Side-chain changes in a minibinder against an SRPBCC domain protein

The starting design is an 83-residue helical minibinder that rests mainly by its third helix on an SRPBCC domain-containing protein from the Bacteroidota/Chlorobiota group. All structures are computed, and each outcome comes from comparing how a prediction model rates the interfaces, with nothing measured.

Target sequence: MADINHRITIKASAKKIYELIATKEGIQKWLTKEDGWKIKGKENLGDTLLFYFGENHHEMRVSKLETNKEVKWDCTVGHPEWIGTSVTFIIESKGDENILHFAHKGWTKQTNFFKQCNQVWEGSLIDIKNVVEAK

Starting binder: DEAEKVIDEILDIAFDFFDSDKLEKFTTEKSISDFFKKLFSKLKKIAKKTSSSSPLSERIRYLRYALPFIYLFALRRFRRRRR

Predicted complex (target, then binder):
């Protein structure tokens, strides 16, 4: 099994970071503004978020919510290599900054798609930092 | 033949955007978005025309999920180069 791991230091409150990863409105700010790319469903614990990218979507069950600390999604529908994996965001306080720890865990192999997703997730953390640190 | 050609085109683009500076020819985010909308449309057309029993069906399914991530990566690289 293999995991994707990234971390980034963000000069913003844990509350602001959490809002970007725990709410549909927040997630939309760092994903994309393209037509047909939207998030549906519900963001409560045990509910499913539907991440639409054109005609296809990934269904991510919200399996953990710890306010200002942690968000976890379990992939139940989507790319065959994503099904059974989980995505975690963990916010660690570090003085007047926060470290956002990202993992996409439970990949069975390090395929080309795994490597592509690794780079895409890294960019997502950079976008989260840029959005939350703006203004 | 047409389906295989579209699949090969999309795979070539994936390699270009992860391993090269192909973004230089795009001057705006809209030009990238328009380019990828065309690819999404081509992939949608071949998905409708391709039997589920065809050997190409798995490659098409893979690309239907992968192409959005390739696009997101391309947009992010374009934005960062302008910094």
């Amino acid at each position: 099994m293999a995991d994707i791991n990234h971390r980034i230091t963000i000069k913003a409150s844990a509350k602001k970071i959490y809002e970007l990863i725990a709410t549909k409105e927040g997630i939309q700010k760092w994903l994309t503004k393209e037509d047909g790319w939207k998030i549906k469903g519900k963001e409560n614990l045990g509910d499913t978020l539907l991440f639409y990218f054109g005609e296809n979507h990934h269904e991510m069950r919200v399996s953990k919510l710890e306010t200002n600390k942690e968000v976890k999604w379990d992939c139940t529908v989507g790319h065959p290599e994503w099904i059974g994996t989980s995505v975690t965001f963990i916010i660690e306080s570090k003085g007047d900054e926060n470290i956002l720890h990202f993992a996409h865990k439970g990949w069975t192999k390090q395929t080309n798609f795994f490597k592509q997703c690794n780079q895409v997730w890294e960019g997502s953390l950079i976008d989260i930092k840029n959005v939350v640190e703006a203004k | 033949d047409e389906a295989e050609k579209v699949i090969d085109e999309i795979l070539d683009i994936a390699f270009d955007f992860f391993d090269s500076d192909k973004l230089e020819k795009f001057t705006t985010e809209k030009s990238i978005s328009d380019f990828f909308k065309k690819l999404f449309s081509k992939l949608k057309k071949i998905a409708k025309k391709t039997s589920s029993s065809s050997p190409l069906s798995e490659r098409i399914r893979y690309l239907r999920y992968a192409l959005p991530f390739i696009y997101l990566f391309a947009l992010r690289r374009f934005r960062r180069r302008r910094r």

Along that helix, the binder's Tyr62 and Tyr65 lie by the target loop carrying His79, while Pro68, Phe69, Tyr71 and Leu72 cover a largely aromatic patch that includes the target's Trp37, Phe53 and Trp82. Further on, binder Arg76 and Arg80 reach the target helix running from Gln116 to Asp127. The binder's first helix contributes Phe18, and its second Lys44. Each variant is built on the current lead and compared with it.

The first variant changes lysine 37 to glutamate and phenylalanine 40 to tyrosine, and it scores below the starting design. Neither residue, both in the binder's second helix, has a steady hold on the target beforehand, and the variant cannot be placed with confidence. The new negative charge might be unwelcome near the target's Glu34 and Glu55, but the contacts offer no explanation.

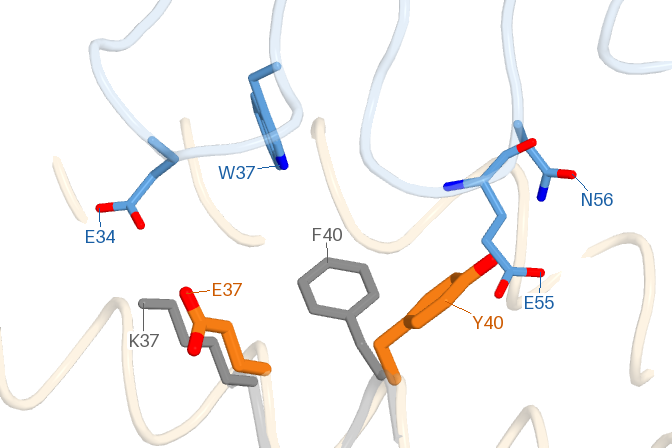
Lysine 37 to glutamate and phenylalanine 40 to tyrosine are overlaid on the earlier pose near target Glu34, Trp37, Glu55 and Asn56, with old side chains gray, new ones orange and target residues blue. The close-ups each come from a single predicted structure, whose polar contacts are dashed; the discussion ignores those that don't recur across predictions.

Changing tyrosine 62 to serine and leucine 72 to alanine leaves the score about level. In the starting design, Tyr62 lies against the target's His79 and Phe113, and Leu72 against its Trp37. Both replacements are smaller, yet any cost goes unregistered. The variant's pose is uncertain, so this is weak evidence that either contact is dispensable, and neither change is kept.

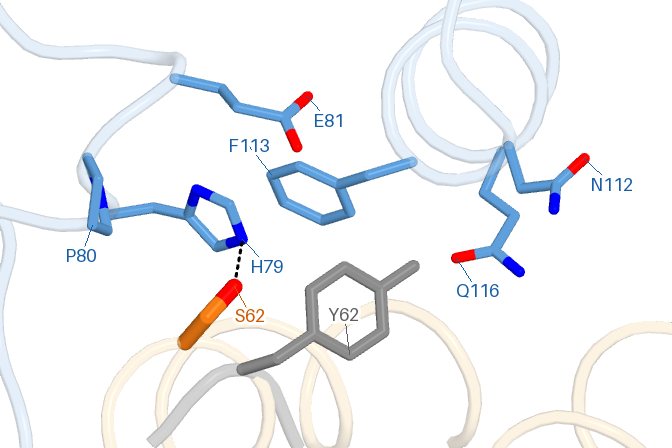
Tyrosine 62 to serine is shown near target His79, Pro80, Glu81 and Phe113.

With alanine 66 to leucine and arginine 80 to glutamine, the binder is less likely to bind, by the model. Ala66 sits against the target's Phe113, while Arg80 forms a salt bridge with its Asp127, hydrogen-bonds to the Gly123 backbone and touches Ile126. A branched leucine could crowd the first site, but no reliable pose emerges and the two changes cannot be judged separately.

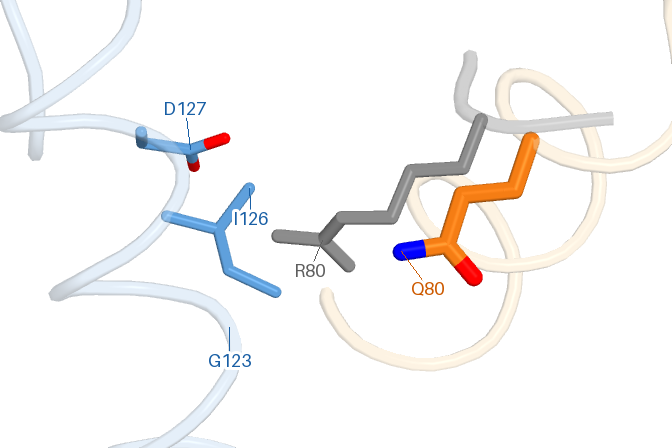
Arginine 80 to glutamine is shown with target Gly123, Ile126 and Asp127.

Arginine 83 to glutamine makes no real difference to the score. This residue ends the binder chain and has no lasting target contact in either form, which probably explains the indifference. Binder Phe69 loses touch with the target's Phe53 without evident cost, and the starting design remains the lead.

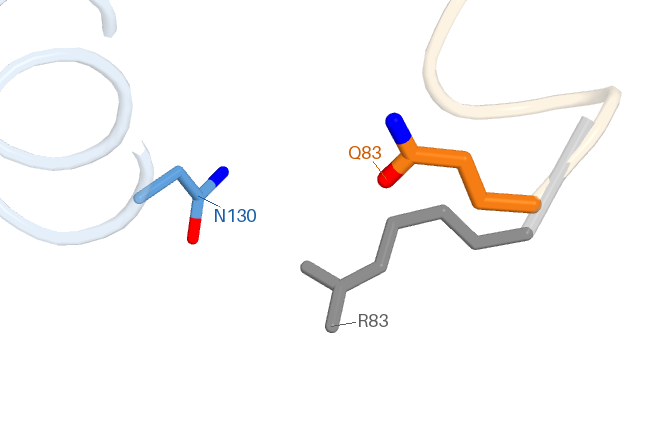
Arginine 83 to glutamine is shown near target Asn130.

The variant carrying alanine 66 to glutamine and leucine 75 to aspartate is superior by the score. Gln66 keeps alanine's contact with the target's Phe113 and adds a hydrogen bond to its Gln116, although binder Tyr62 comes away from Phe113. Leu75 only grazes the target's Glu34, and Asp75 has no steady partner. An unbranched side chain with a polar tip plausibly suits this border between aromatic and polar surface, though the gain belongs to the pair. Both changes enter the current lead.

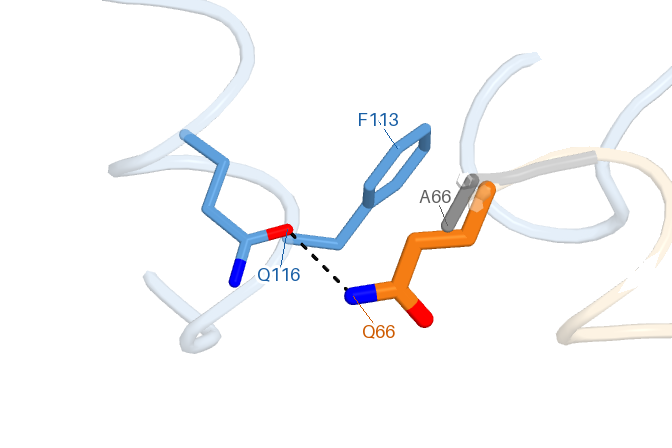
Alanine 66 to glutamine is shown with target Phe113 and Gln116.

Serine 33 to arginine, together with phenylalanine 73 to leucine, scores on a par with the current lead. Arg33 gives up serine's hydrogen bond to the target's Glu34 and merely brushes it. Leu73 still covers the target's Gln119 and Val120 and also reaches Gln116, so a ring may be unnecessary here. Small gains and losses elsewhere appear to cancel, and the lead is unchanged.

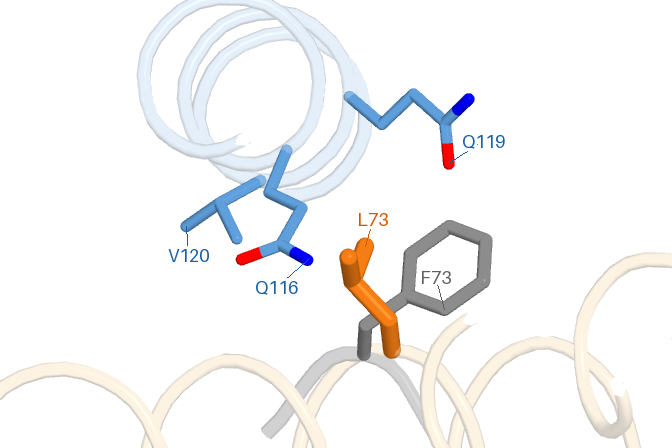
Phenylalanine 73 to leucine is shown with target Gln116, Gln119 and Val120.

Next come phenylalanine 18 to methionine and tyrosine 71 to arginine, which together are inferior by the score. In the current lead, Phe18 rests on the target's Gln116, Gln119 and Val120, while Tyr71 lies against its Trp37 and hydrogen-bonds to Glu34. The variant removes both rings and has no dependable pose, leaving it unclear which matters more.

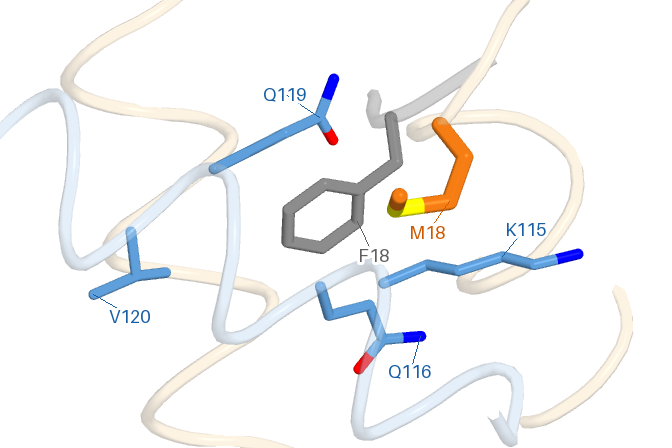
Phenylalanine 18 to methionine is shown near target Lys115, Gln116, Gln119 and Val120.

Taken alone, phenylalanine 18 to methionine also scores below the current lead. Met18 still meets the target's Gln116 and Gln119 but no longer its Val120, and new contacts elsewhere, such as binder Phe15 with target Asn112, do not compensate. A broad, rigid ring seems to cover this face of the target helix better than a flexible chain.

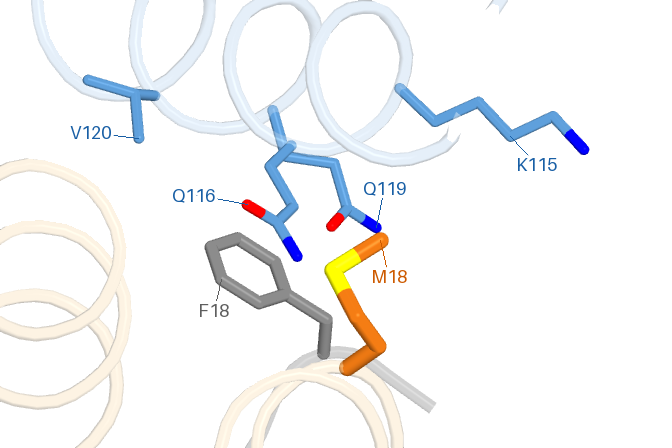
The single change of phenylalanine 18 to methionine is shown with target Lys115, Gln116, Gln119 and Val120.

The model rates the binder less likely to bind after arginine 79 to isoleucine and arginine 80 to alanine. Both arginines form salt bridges with the target's Asp127 in the current lead, and Arg80 also bonds to the Gly123 backbone. Neither replacement holds any steady contact. Their nonpolar side chains cannot donate hydrogen bonds, which probably leaves this end of the helix poorly anchored.

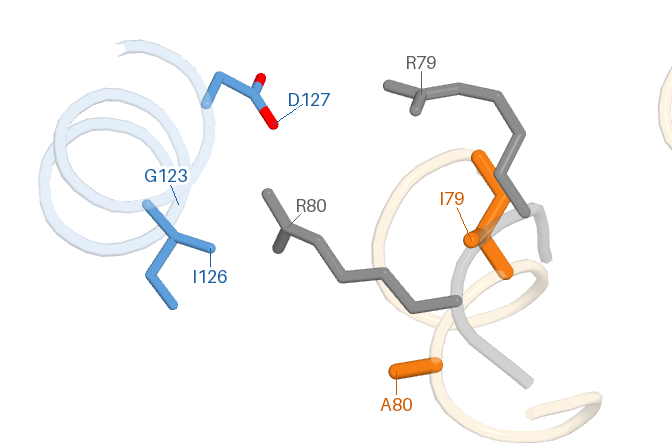
Arginine 79 to isoleucine and arginine 80 to alanine are shown with target Gly123, Ile126 and Asp127.

Leucine 72 to tryptophan proves inferior by the score. The larger residue keeps leucine's contact with the target's Val120 and also reaches Leu31, hydrogen-bonding to its backbone. Other contacts shift, however: binder Phe69 leaves Val120, Tyr71 loses its bond to Glu34, and Lys44 no longer lies against Glu55. The bulky ring appears to disturb its neighbours more than its own contacts repay.

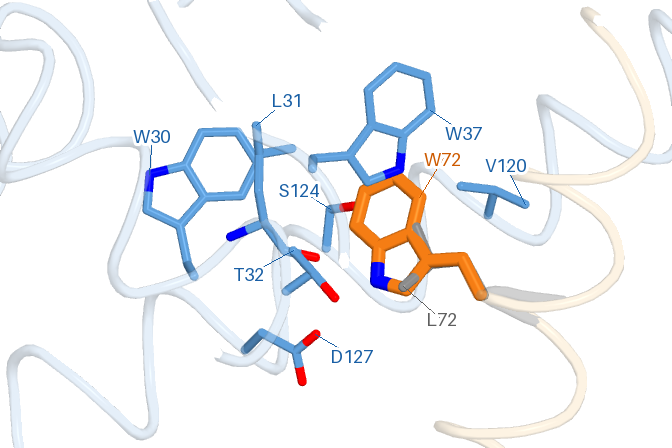
Leucine 72 to tryptophan is shown among target Trp30, Leu31, Trp37, Val120 and Ser124.

A variant with only arginine 80 to methionine scores below the current lead. Arginine's contacts with the target's Gly123, Ile126 and Asp127 all disappear. Methionine is long but has no hydrogen-bond donor in its side chain, suggesting that reach alone is insufficient here and that a polar tip holds the residue in place.

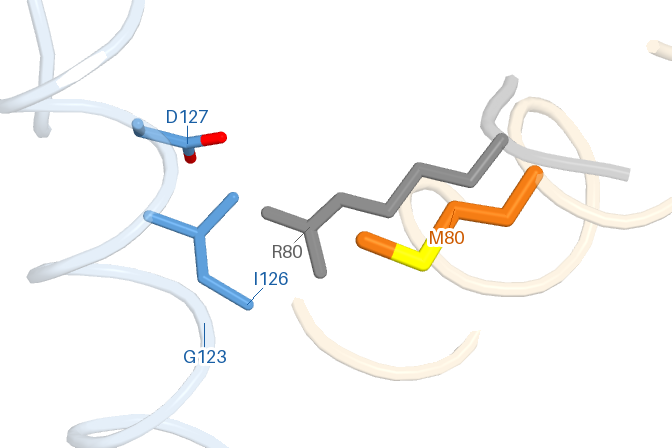
Arginine 80 to methionine is shown with target Gly123, Ile126 and Asp127.

Proline 68 to isoleucine with arginine 79 to valine scores far below the current lead. Pro68 fits against the target's Trp37 and Phe53, and Arg79 pairs with its Asp127. The variant has no trustworthy pose. Isoleucine could change both the local helix shape and the fit against those rings, while valine cannot form the salt bridge, but their shares in the drop are unknown.

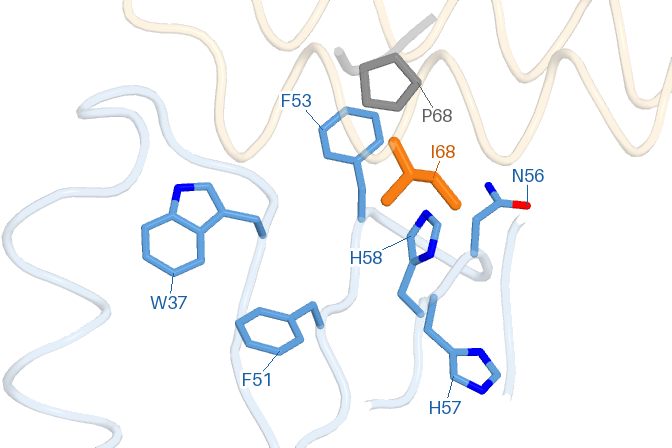
Proline 68 to isoleucine is shown near target Trp37, Phe51, Phe53 and His58.

After arginine 76 to glutamate and arginine 80 to histidine, the design is far less likely to bind, by the model. In the current lead, Arg76 hydrogen-bonds to the target's Ser124 and the Val120 backbone, and both arginines pair with Asp127. No confident placement is found for the variant. Glutamate would bring a negative charge near Asp127 and could not donate to a backbone oxygen, and histidine may be too short, though neither is tested alone.

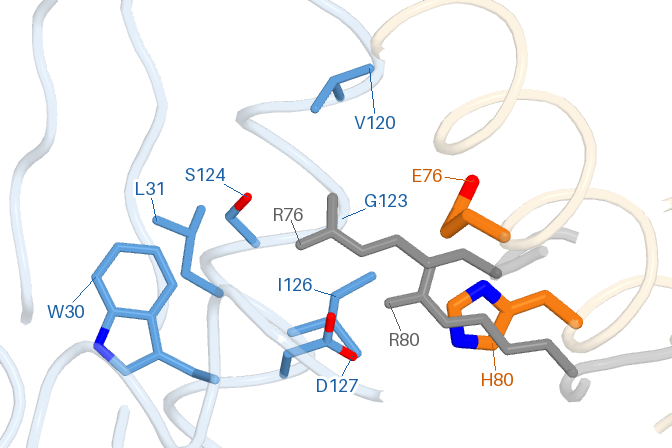
Arginine 76 to glutamate and arginine 80 to histidine are shown with target Val120, Gly123, Ser124 and Asp127.

The pairing of phenylalanine 18 to glutamine and isoleucine 70 to histidine is inferior by the score. It removes the ring that covers the target's Gln116, Gln119 and Val120, and alters a residue that only skims Gln116. The pose is unresolved. The result agrees with the methionine variants in suggesting a preference for phenylalanine at 18, although His70 may contribute.

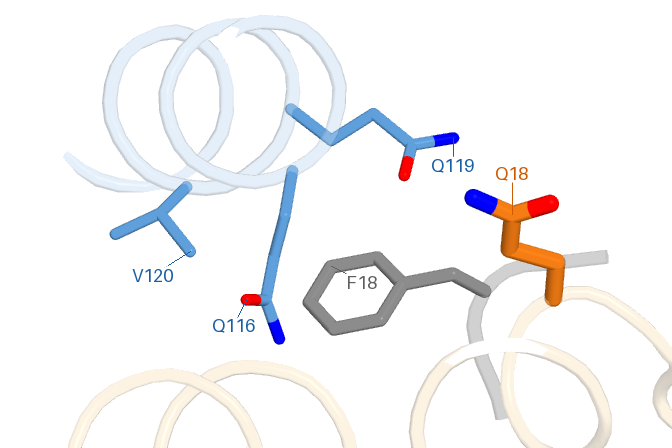
Phenylalanine 18 to glutamine is shown with target Gln116, Gln119 and Val120.

Changing tyrosine 65 to threonine gives a design far inferior by the score. Tyr65 spans the target's Asn56, His58, Gly78 and His79, bridging a strand and a loop, and without it the model cannot settle on a pose. Threonine retains a hydroxyl but is much shorter, so the ring's broad surface is probably what this site needs.

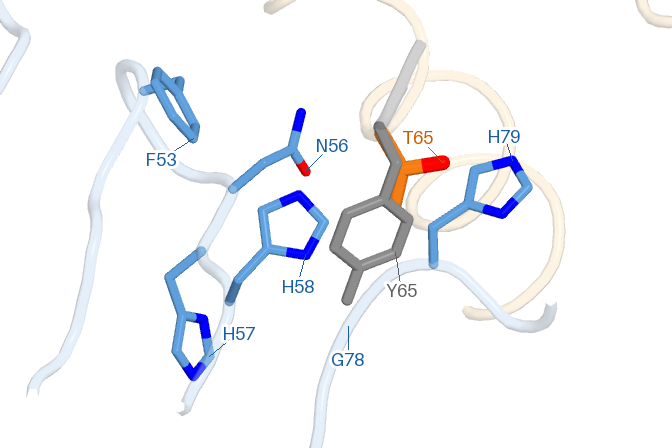
Tyrosine 65 to threonine is shown with target Asn56, His58, Gly78 and His79.

Arginine 76 to glutamine makes the design more likely to bind, by the model. Gln76 gives up the salt bridge with the target's Asp127 but keeps the hydrogen bonds to Ser124 and the Val120 backbone, and it lies against Val120 and Gly123. Elsewhere, binder Lys37 gains a salt bridge with target Glu34. A compact neutral amide may fit more easily than arginine while still donating the bonds that glutamate cannot. This variant becomes the current lead.

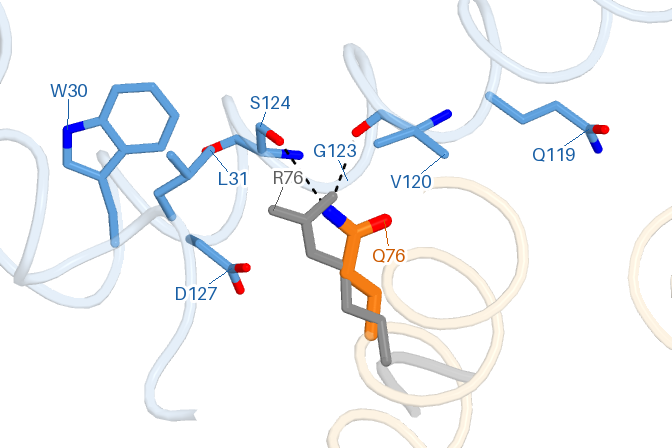
Arginine 76 to glutamine is shown with target Val120, Gly123, Ser124 and Asp127.

Tyrosine 62 to arginine, combined with arginine 80 to glutamine, scores above the current lead, and both changes are kept. Arg62 retains the contact with the target's His79, extends to Pro80 and forms a salt bridge with Glu81. Gln80 preserves the Gly123 backbone bond and the Ile126 contact, and meets Asp127 with a hydrogen bond in place of the salt bridge. The new charge pair may drive the gain, but it is not isolated. Gln80 also appeared in the lower-scoring variant with Leu66, so its value may depend on its company.

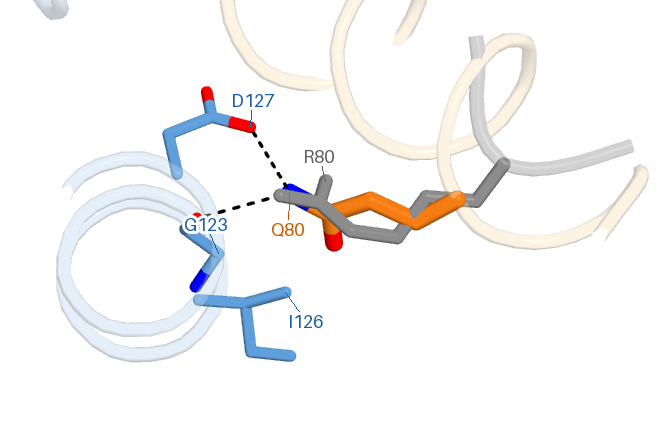
Arginine 80 to glutamine is shown with target Gly123, Ile126 and Asp127.

This variant is the best overall, scoring far above the starting design with a confidently predicted interface. It differs from the start by Arg62, Gln66, Asp75, Gln76 and Gln80. In its structure Gln66 still rests on the target's Phe113, though the hydrogen bond to Gln116 is no longer seen.

Final binder: DEAEKVIDEILDIAFDFFDSDKLEKFTTEKSISDFFKKLFSKLKKIAKKTSSSSPLSERIRRLRYQLPFIYLFADQRFRQRRR

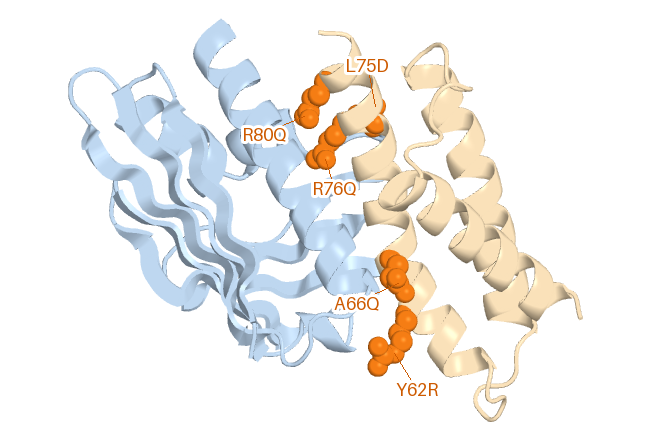
The final complex is shown with the target pale blue, the binder pale orange and the side chains that differ from the start as orange spheres.

For this target, the predictions favor a ring-rich centre with polar partners at either end. The clearest cases are binder Tyr65, across the target's His58 and His79, and Phe18, against its Gln116, Gln119 and Val120. Pro68, Phe69 and Tyr71 cover the aromatic patch and look worth keeping, though Phe69 is never changed and the others change only in pairs. Leucine is preferred to tryptophan at 72, and 73 seems to accept leucine or phenylalanine.

Toward the target's Ser124 and Asp127, the predictions favor hydrogen-bond donors: glutamine at binder position 76, glutamine or arginine at 80, and probably arginine at 79 for its salt bridge. At the other end, arginine at 62 beside target Glu81 and glutamine at 66 beside Phe113 each belong to a favorable pair. The changes to avoid are shrinking Tyr65, replacing the ring at 18, enlarging 72 to tryptophan and making 80 nonpolar. With less certainty, the model also disfavors isoleucine at 68 and an acidic side chain at 76.